# Nanobody variants against a ChrR-like cupin domain

The nanobody covers a patch of β-strands and neighbouring loops on a ChrR-like cupin domain-containing protein from Pseudomonadota. The strands present mostly aromatic and aliphatic side chains, while the loops mix polar and acidic residues with a few hydrophobic ones.

Target sequence: MNEMFKAADNAVALKMPLGESLMLKSREIPWQSSDAPGFWVKPLIEDDHQGIRTWLMKVDAGAFSDMHGHSEYEQIYVLEGAFYDQDHEYGPGDFIVRAPGALHTAGSKEGAVVLLFYSPAPTGD

Starting nanobody: QLQLVESGGGLVQAGGSMRLSCAASGSIIDYFFGWHRQAPGKQRELVAAILGENTHYDDSVKGRFTISRDNTKNTVYLQMNSLKVEDTAVYYCARRDDSFPGRAYWGQGTQVTVSS

Here is the predicted structure of the unmutated complex.
Amino acid sequence: MNEMFKAADNAVALKMPLGESLMLKSREIPWQSSDAPGFWVKPLIEDDHQGIRTWLMKVDAGAFSDMHGHSEYEQIYVLEGAFYDQDHEYGPGDFIVRAPGALHTAGSKEGAVVLLFYSPAPTGD
Amino acid sequence: QLQLVESGGGLVQAGGSMRLSCAASGSIIDYFFGWHRQAPGKQRELVAAILGENTHYDDSVKGRFTISRDNTKNTVYLQMNSLKVEDTAVYYCARRDDSFPGRAYWGQGTQVTVSS
Repeated sequence: MNEMFKAADNAVALKMPLGESLMLKSREIPWQSSDAPGFWVKPLIEDDHQGIRTWLMKVDAGAFSDMHGHSEYEQIYVLEGAFYDQDHEYGPGDFIVRAPGALHTAGSKEGAVVLLFYSPAPTGD
Repeated sequence: QLQLVESGGGLVQAGGSMRLSCAASGSIIDYFFGWHRQAPGKQRELVAAILGENTHYDDSVKGRFTISRDNTKNTVYLQMNSLKVEDTAVYYCARRDDSFPGRAYWGQGTQVTVSS
């Protein structure tokens, strides 16, 4: 009997599957530090071939990142706490999408956990 | 290895103009670039940023500084006009990776000194 789900090594983020379903127990993955103080990550999907990345991000209370941007679409779903940018504060269940190149700040007053999705911008022509 | 080399700094009188250059060893297309500065005893601060058609300026330099790029020369510029003594700092060019604040590639910096 074929298994419908294959467990991945928790130390390595998933690649996009071709013909199966995969699972990863994100609660068993430790938070990884980042170059930004107070911003921690858990990569869930890292697929350079597809240009797709899915991460959890934890933002410590009082952490702030100055204006920055991404060449990919960035989608953000707030899981816990409150997350802000230069324009708004977002709570659990709120959803943000940023166009490629859209500049924004990021921070949290009381701490937050968000789910991030990165996907490729359309190729220009 | 990506390398960023700033040039164009030096001594200038208040009210003067100067253009800084940041030459990259690879393509600059579709990457976030920022000019930062650090005055003595101060924290490094973002002055201007560019990504695609979008630009951002710190309030202290709006209307005086302009960030731009030349994709064919892999170079990012900072045009600084109406310079003030408080603009005195080491200016750093940085490229940030997509998807994550704080991960950046930095140049060595170029000194700008504005005399009264």

Residues are numbered sequentially along each chain, not by an antibody scheme. All structures and outcomes here are computed, not measured. Each trial modifies the working design, meaning the best so far, and is compared with it.

## Trial 1: F32L+D98Q+P101Q

Binder F32, in CDR1, rests against target M67, H68 and L103. In CDR3, D98 lies near the like-charged target E72, and P101 grazes target A36.

The model suggests that these replacements lower affinity, and they are dropped. The variant has no reliable pose. Losing the aromatic ring may cost packing, but the three effects cannot be separated.

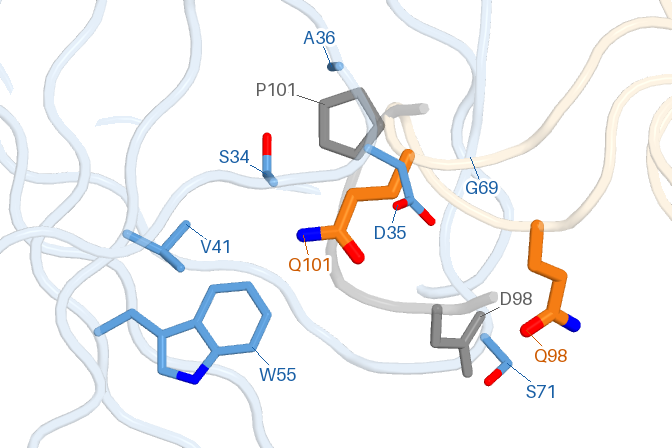
P101Q and D98Q near target D35, A36, W55 and S71, with old side chains gray, new ones orange and target residues blue. Each close-up shows one of several predicted models, with close polar atoms joined by dashes; the discussion ignores those that don't recur across predictions.

## Trial 2: F32I+D98T

Isoleucine replaces the binder ring lying against target M67, H68 and L103, and threonine removes the charge near target E72.

Following these replacements, the binder is expected to bind less tightly, so the start remains the working design. The new contacts are uncertain. Any relief of charge repulsion is plausibly outweighed by the loss of binder F32.

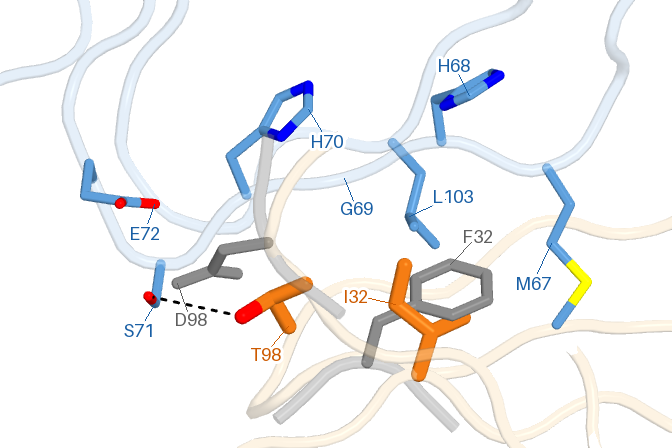
F32I and D98T beside target M67, H68, E72 and L103.

## Trial 3: R96Y+F100T

Both positions are in CDR3, where binder R96 leans on target H68 and binder F100 on target M57.

The variant's predicted affinity probably sinks below that of the working design, and it is set aside. With no dependable pose, the contacts cannot show which replacement is responsible.

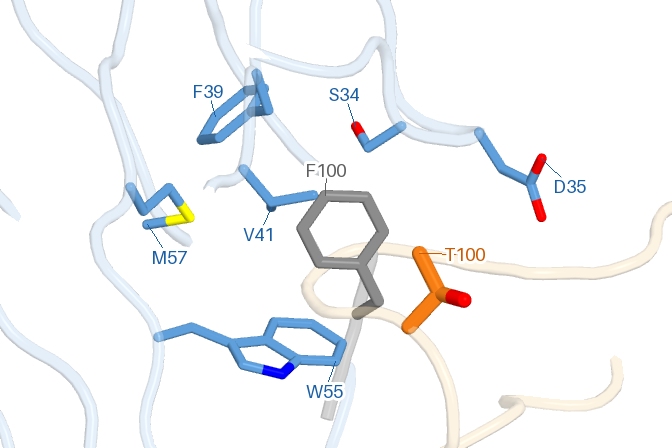
F100T among target F39, V41, W55 and M57.

## Trial 4: L51I+R103G

Binder L51, in CDR2, sits against target G69, H70, G101 and L103. Binder R103, in CDR3, meets target D35.

The model suggests that the pair leaves affinity about where it was, and the working design stands. Binder I51 reaches the same residues as leucine. Binder G103 only brushes target D35, but binder F100 now packs there, and the backbones of binder P101 and D98 hydrogen-bond to target D35 and R53, respectively. These gains may offset losing the arginine and the contact between binder S99 and target W55.

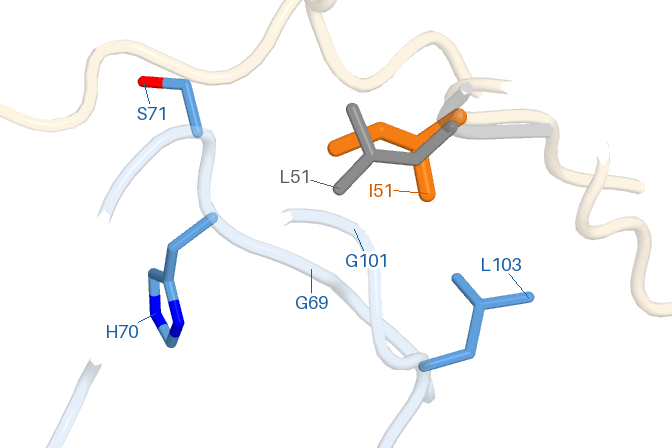
L51I against target G69, H70, G101 and L103.

## Trial 5: H56M+R96N

Binder H56, in CDR2, contacts target M67, and binder R96 contacts the adjacent target H68.

Following H56M+R96N, binding is predicted to weaken, and neither replacement is kept. The variant cannot be placed with confidence. As in trial 3, losing the long arginine side chain is a possible cause, though it is not isolated.

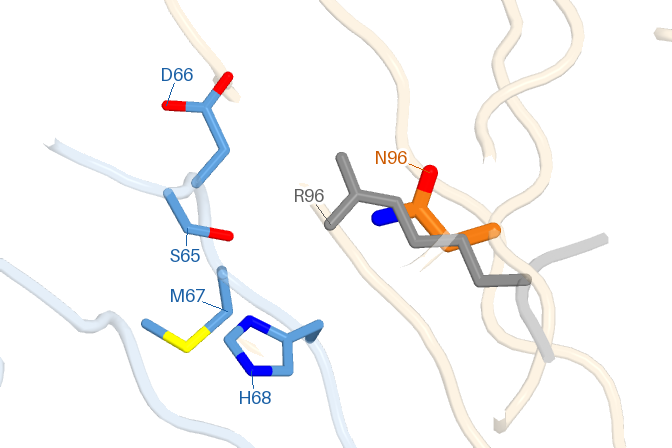
R96N beside target S65, D66, M67 and H68.

## Trial 6: F100I+P101L

These CDR3 neighbours both become branched aliphatic residues. Beforehand, binder F100 touches target M57 and binder P101 skims target A36.

The variant's modelled affinity probably stays level with the working design, which is retained. Binder I100 makes only slight contact with target M57 and H68, while binder L101 settles against target S34, F39 and V41. That added packing may balance the losses, which include binder S99 against target W55 and binder R103 against target D35.

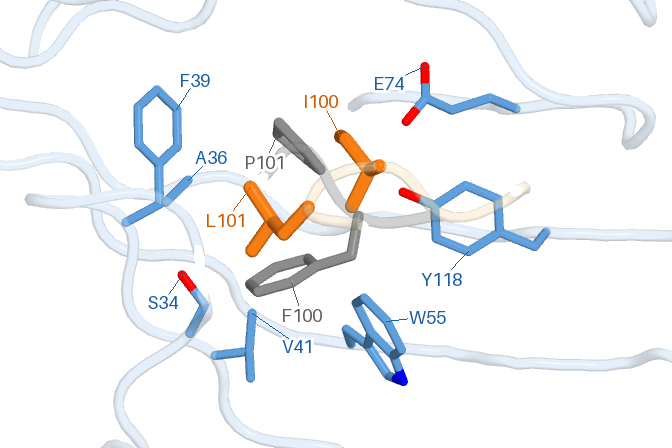
F100I and P101L near target S34, F39, V41 and W55.

## Trial 7: S99A+G102W+R103H

In CDR3, S99 hydrogen-bonds to target R53 and lies against target W55 and Y118. Binder G102 scarcely reaches target D35 and A36, and binder R103 rests on target D35.

The model suggests that these replacements raise affinity, and the variant becomes the working design. Binder W102 spreads across target S34, F39, V41, W55 and M57, and binder H103 hydrogen-bonds to target D35. Binder A99 keeps only faint contact with target R53 and W55. Covering the hydrophobic strands with an indole is a likely contributor, although this trial alone cannot assign credit.

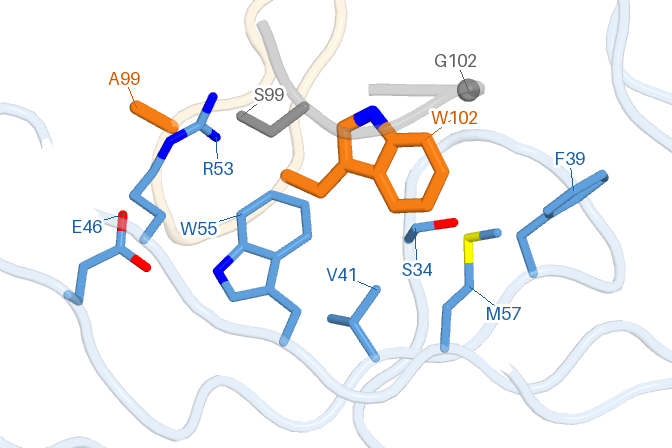
G102W and S99A near target F39, V41, R53, W55 and M57, with the old binder laid onto the new pose.

## Trial 8: R96L+D98P

Binder R96 now hydrogen-bonds to target S65 and H68. Binder D98 touches target H70 and remains close to target E72.

Following R96L+D98P, the binder is expected to bind far less tightly, and the pair is discarded. No clear pose emerges. Leucine cannot make arginine's side-chain hydrogen bonds and proline restricts the backbone, so either could contribute.

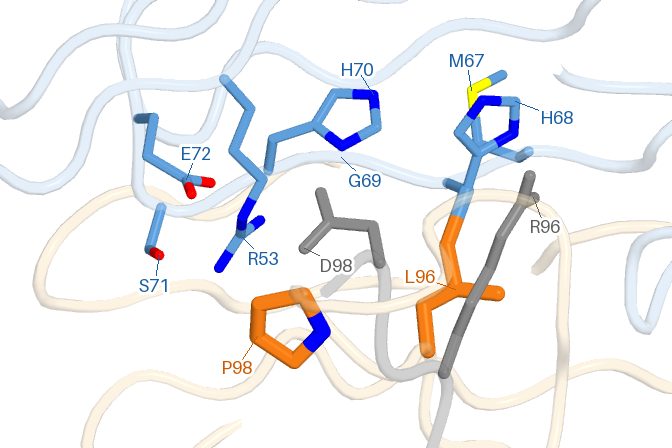
D98P and R96L beside target H68, H70, S71 and E72.

## Trial 9: H56I+F100L

Binder H56 lies against target M67, while binder F100 now contacts target Q32 and E46.

The variant's predicted affinity probably falls far below that of the working design, which stands. There is no trustworthy pose to explain this. Both variants that replace H56 fare worse, hinting that the histidine matters, but each carries a second replacement.

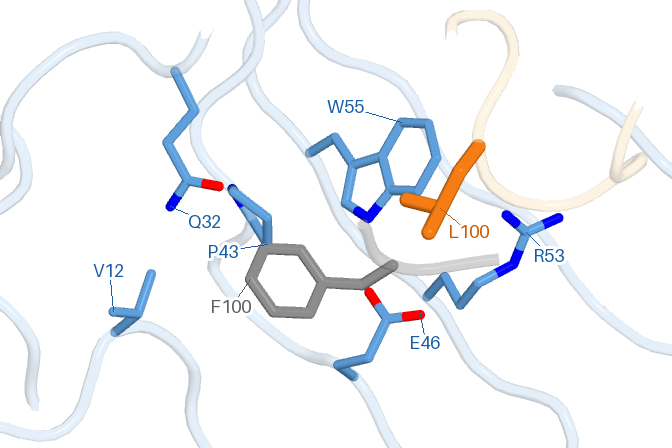
F100L near target Q32, E46, R53 and W55, with the variant laid onto the earlier design's pose.

## Trial 10: F32L

This single replacement puts leucine where the binder's phenyl ring meets target M67, H68 and L103.

The model suggests that F32L leaves affinity far lower, so F32 stays. The pose is uncertain, but the loss belongs to this position. Hydrophobicity alone seems insufficient, and this target surface may need a broad, flat ring. That reading also fits trials 1 and 2.

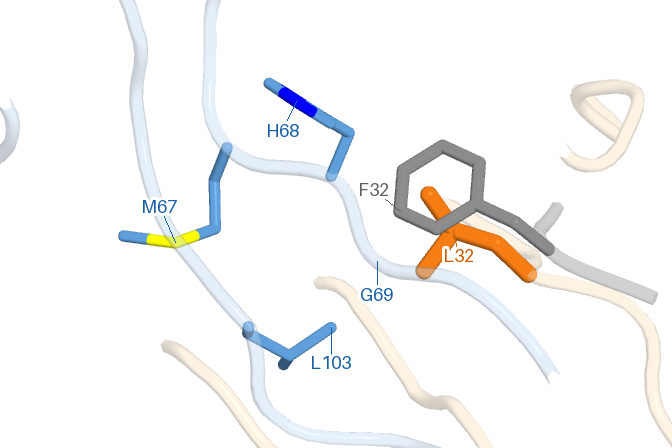
F32L against target M67, H68, G69 and L103.

## Trial 11: D98G

Glycine removes the binder side chain that touches target H70 and carries negative charge near target E72.

Following D98G, the binder is predicted to bind about as tightly as the working design, which keeps D98. Binder G98 hardly reaches either target residue. Binder A99 gains contact with target Y118, and binder F100 with target F39 and M57, while binder W102 loses target S34 and M57. The aspartate apparently contributes little net benefit here, or the repacking compensates.

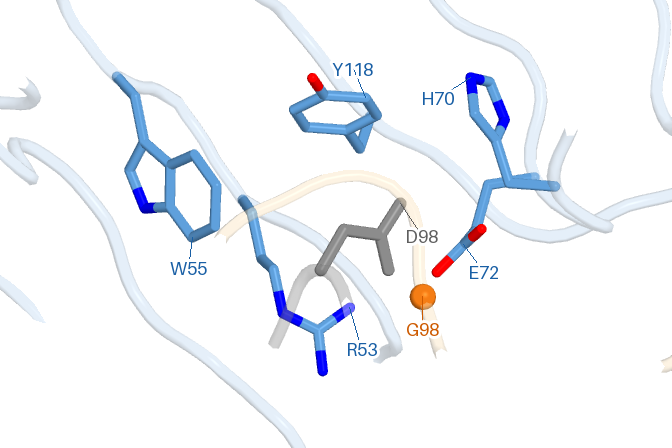
D98G near target R53, H70, E72 and Y118.

## Trial 12: G52F+A99D

Binder G52, in CDR2, has no lasting contact with the target. Binder A99 lightly touches target R53 and W55.

The variant's computed affinity probably rises far above that of the working design, and both replacements are carried forward. Binder F52 lies against target S71, P100 and G101, and binder D99 forms a salt bridge with target R53. Binder L51 loses contact with target L103. New loop packing and charge pairing could both help, in unknown proportions.

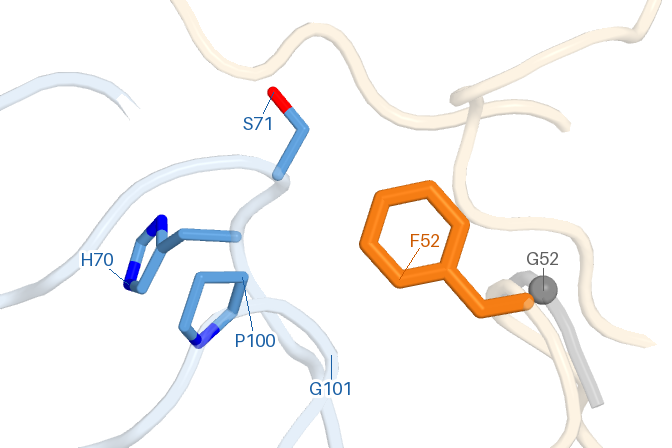
G52F beside target H70, S71, P100 and G101.

## Trial 13: W102T

A small polar side chain replaces the binder tryptophan that covers target S34, V41, W55 and M57.

The model suggests that W102T lowers affinity, and tryptophan is retained. Binder T102 only grazes target S34 and D35. The backbone of binder H103 gains a hydrogen bond to target D35, but binder R96 loses its bond to target H68, and binder D98 its bonds to target S71. The indole probably both covers the strands and steadies the rest of CDR3.

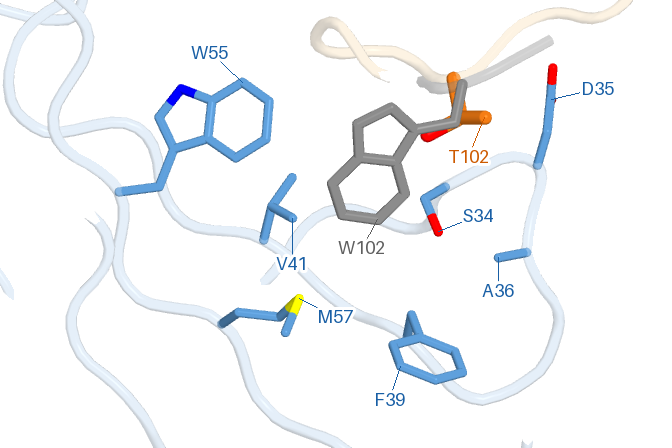
W102T among target S34, D35, V41, W55 and M57.

## Trial 14: F100P

In the working design, binder F100 contacts target Q32, S33, S34, V41 and W55.

Following F100P, the binder is expected to bind more tightly, and this becomes the working design. Binder P100 nestles against target V41, W55 and Y118. Binder D98 gains a backbone hydrogen bond to target H70 and packing against target S71, while binder P101 loses packing with target D35, and binder W102 with target W55. The compact, rigid proline may fit the strands while holding CDR3 in a favorable shape.

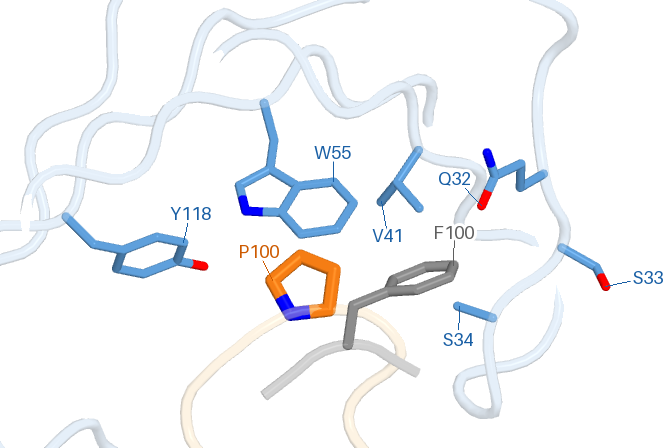
F100P near target S34, V41, W55 and Y118.

## Trial 15: A49K+F52L+P100Y

In CDR2, A49 just reaches target L103, and F52 covers target S71, P100 and G101. The binder's own P100 sits against target V41, W55 and Y118.

The variant's predicted affinity probably sinks far below that of the working design, and it is dropped. No reliable pose is available. A long charged residue near target L103, the lost CDR2 ring and a less constrained CDR3 are all possible causes.

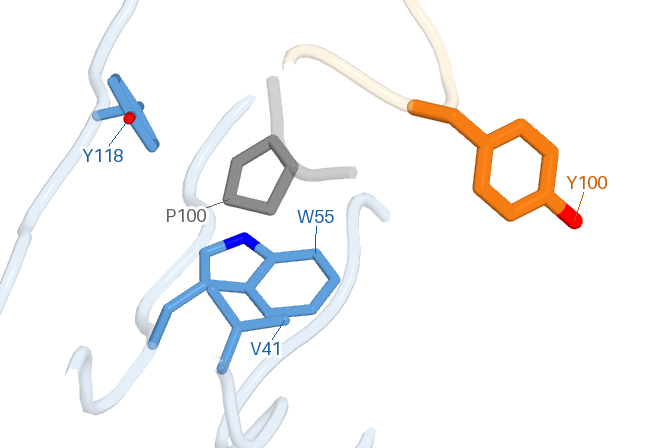
P100Y near target V41, W55 and Y118, with the variant laid onto the earlier design's pose.

## The resulting design: G52F+S99D+F100P+G102W+R103H

The best design comes from trial 14. It is predicted to bind far better than the start, and its modelled interface is moderately confident.

Final nanobody: QLQLVESGGGLVQAGGSMRLSCAASGSIIDYFFGWHRQAPGKQRELVAAILFENTHYDDSVKGRFTISRDNTKNTVYLQMNSLKVEDTAVYYCARRDDDPPWHAYWGQGTQVTVSS

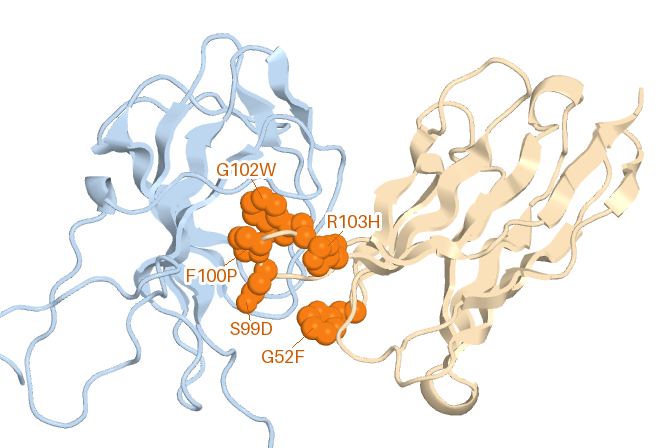
The whole final complex, with the target pale blue, the binder pale orange and side chains that differ from the start as orange spheres.

## What this target wants from a binder

On the target's loops, the predictions favor aromatic rings. Binder F32 against target M67, H68 and L103 has the clearest support. Binder F52 covers target S71, P100 and G101, though its benefit is seen only together with the acidic binder D99, which pairs with target R53.

On the hydrophobic strands, the predictions favor a compact proline at binder position 100, against target V41, W55 and Y118, and a large tryptophan at position 102, against target V41, M57 and L116.

Around these, binder R96 hydrogen-bonds to target S65 and H68, binder D98 to target H70 and S71, and binder H103 to target D35. Binder positions 51, 98, 101 and 103 each tolerate a replacement in an earlier working design.

The predictions argue against an aliphatic residue at binder position 32 or a small one at 102. They also suggest caution in replacing binder R96 or H56, since every such variant fares worse, although always alongside another replacement.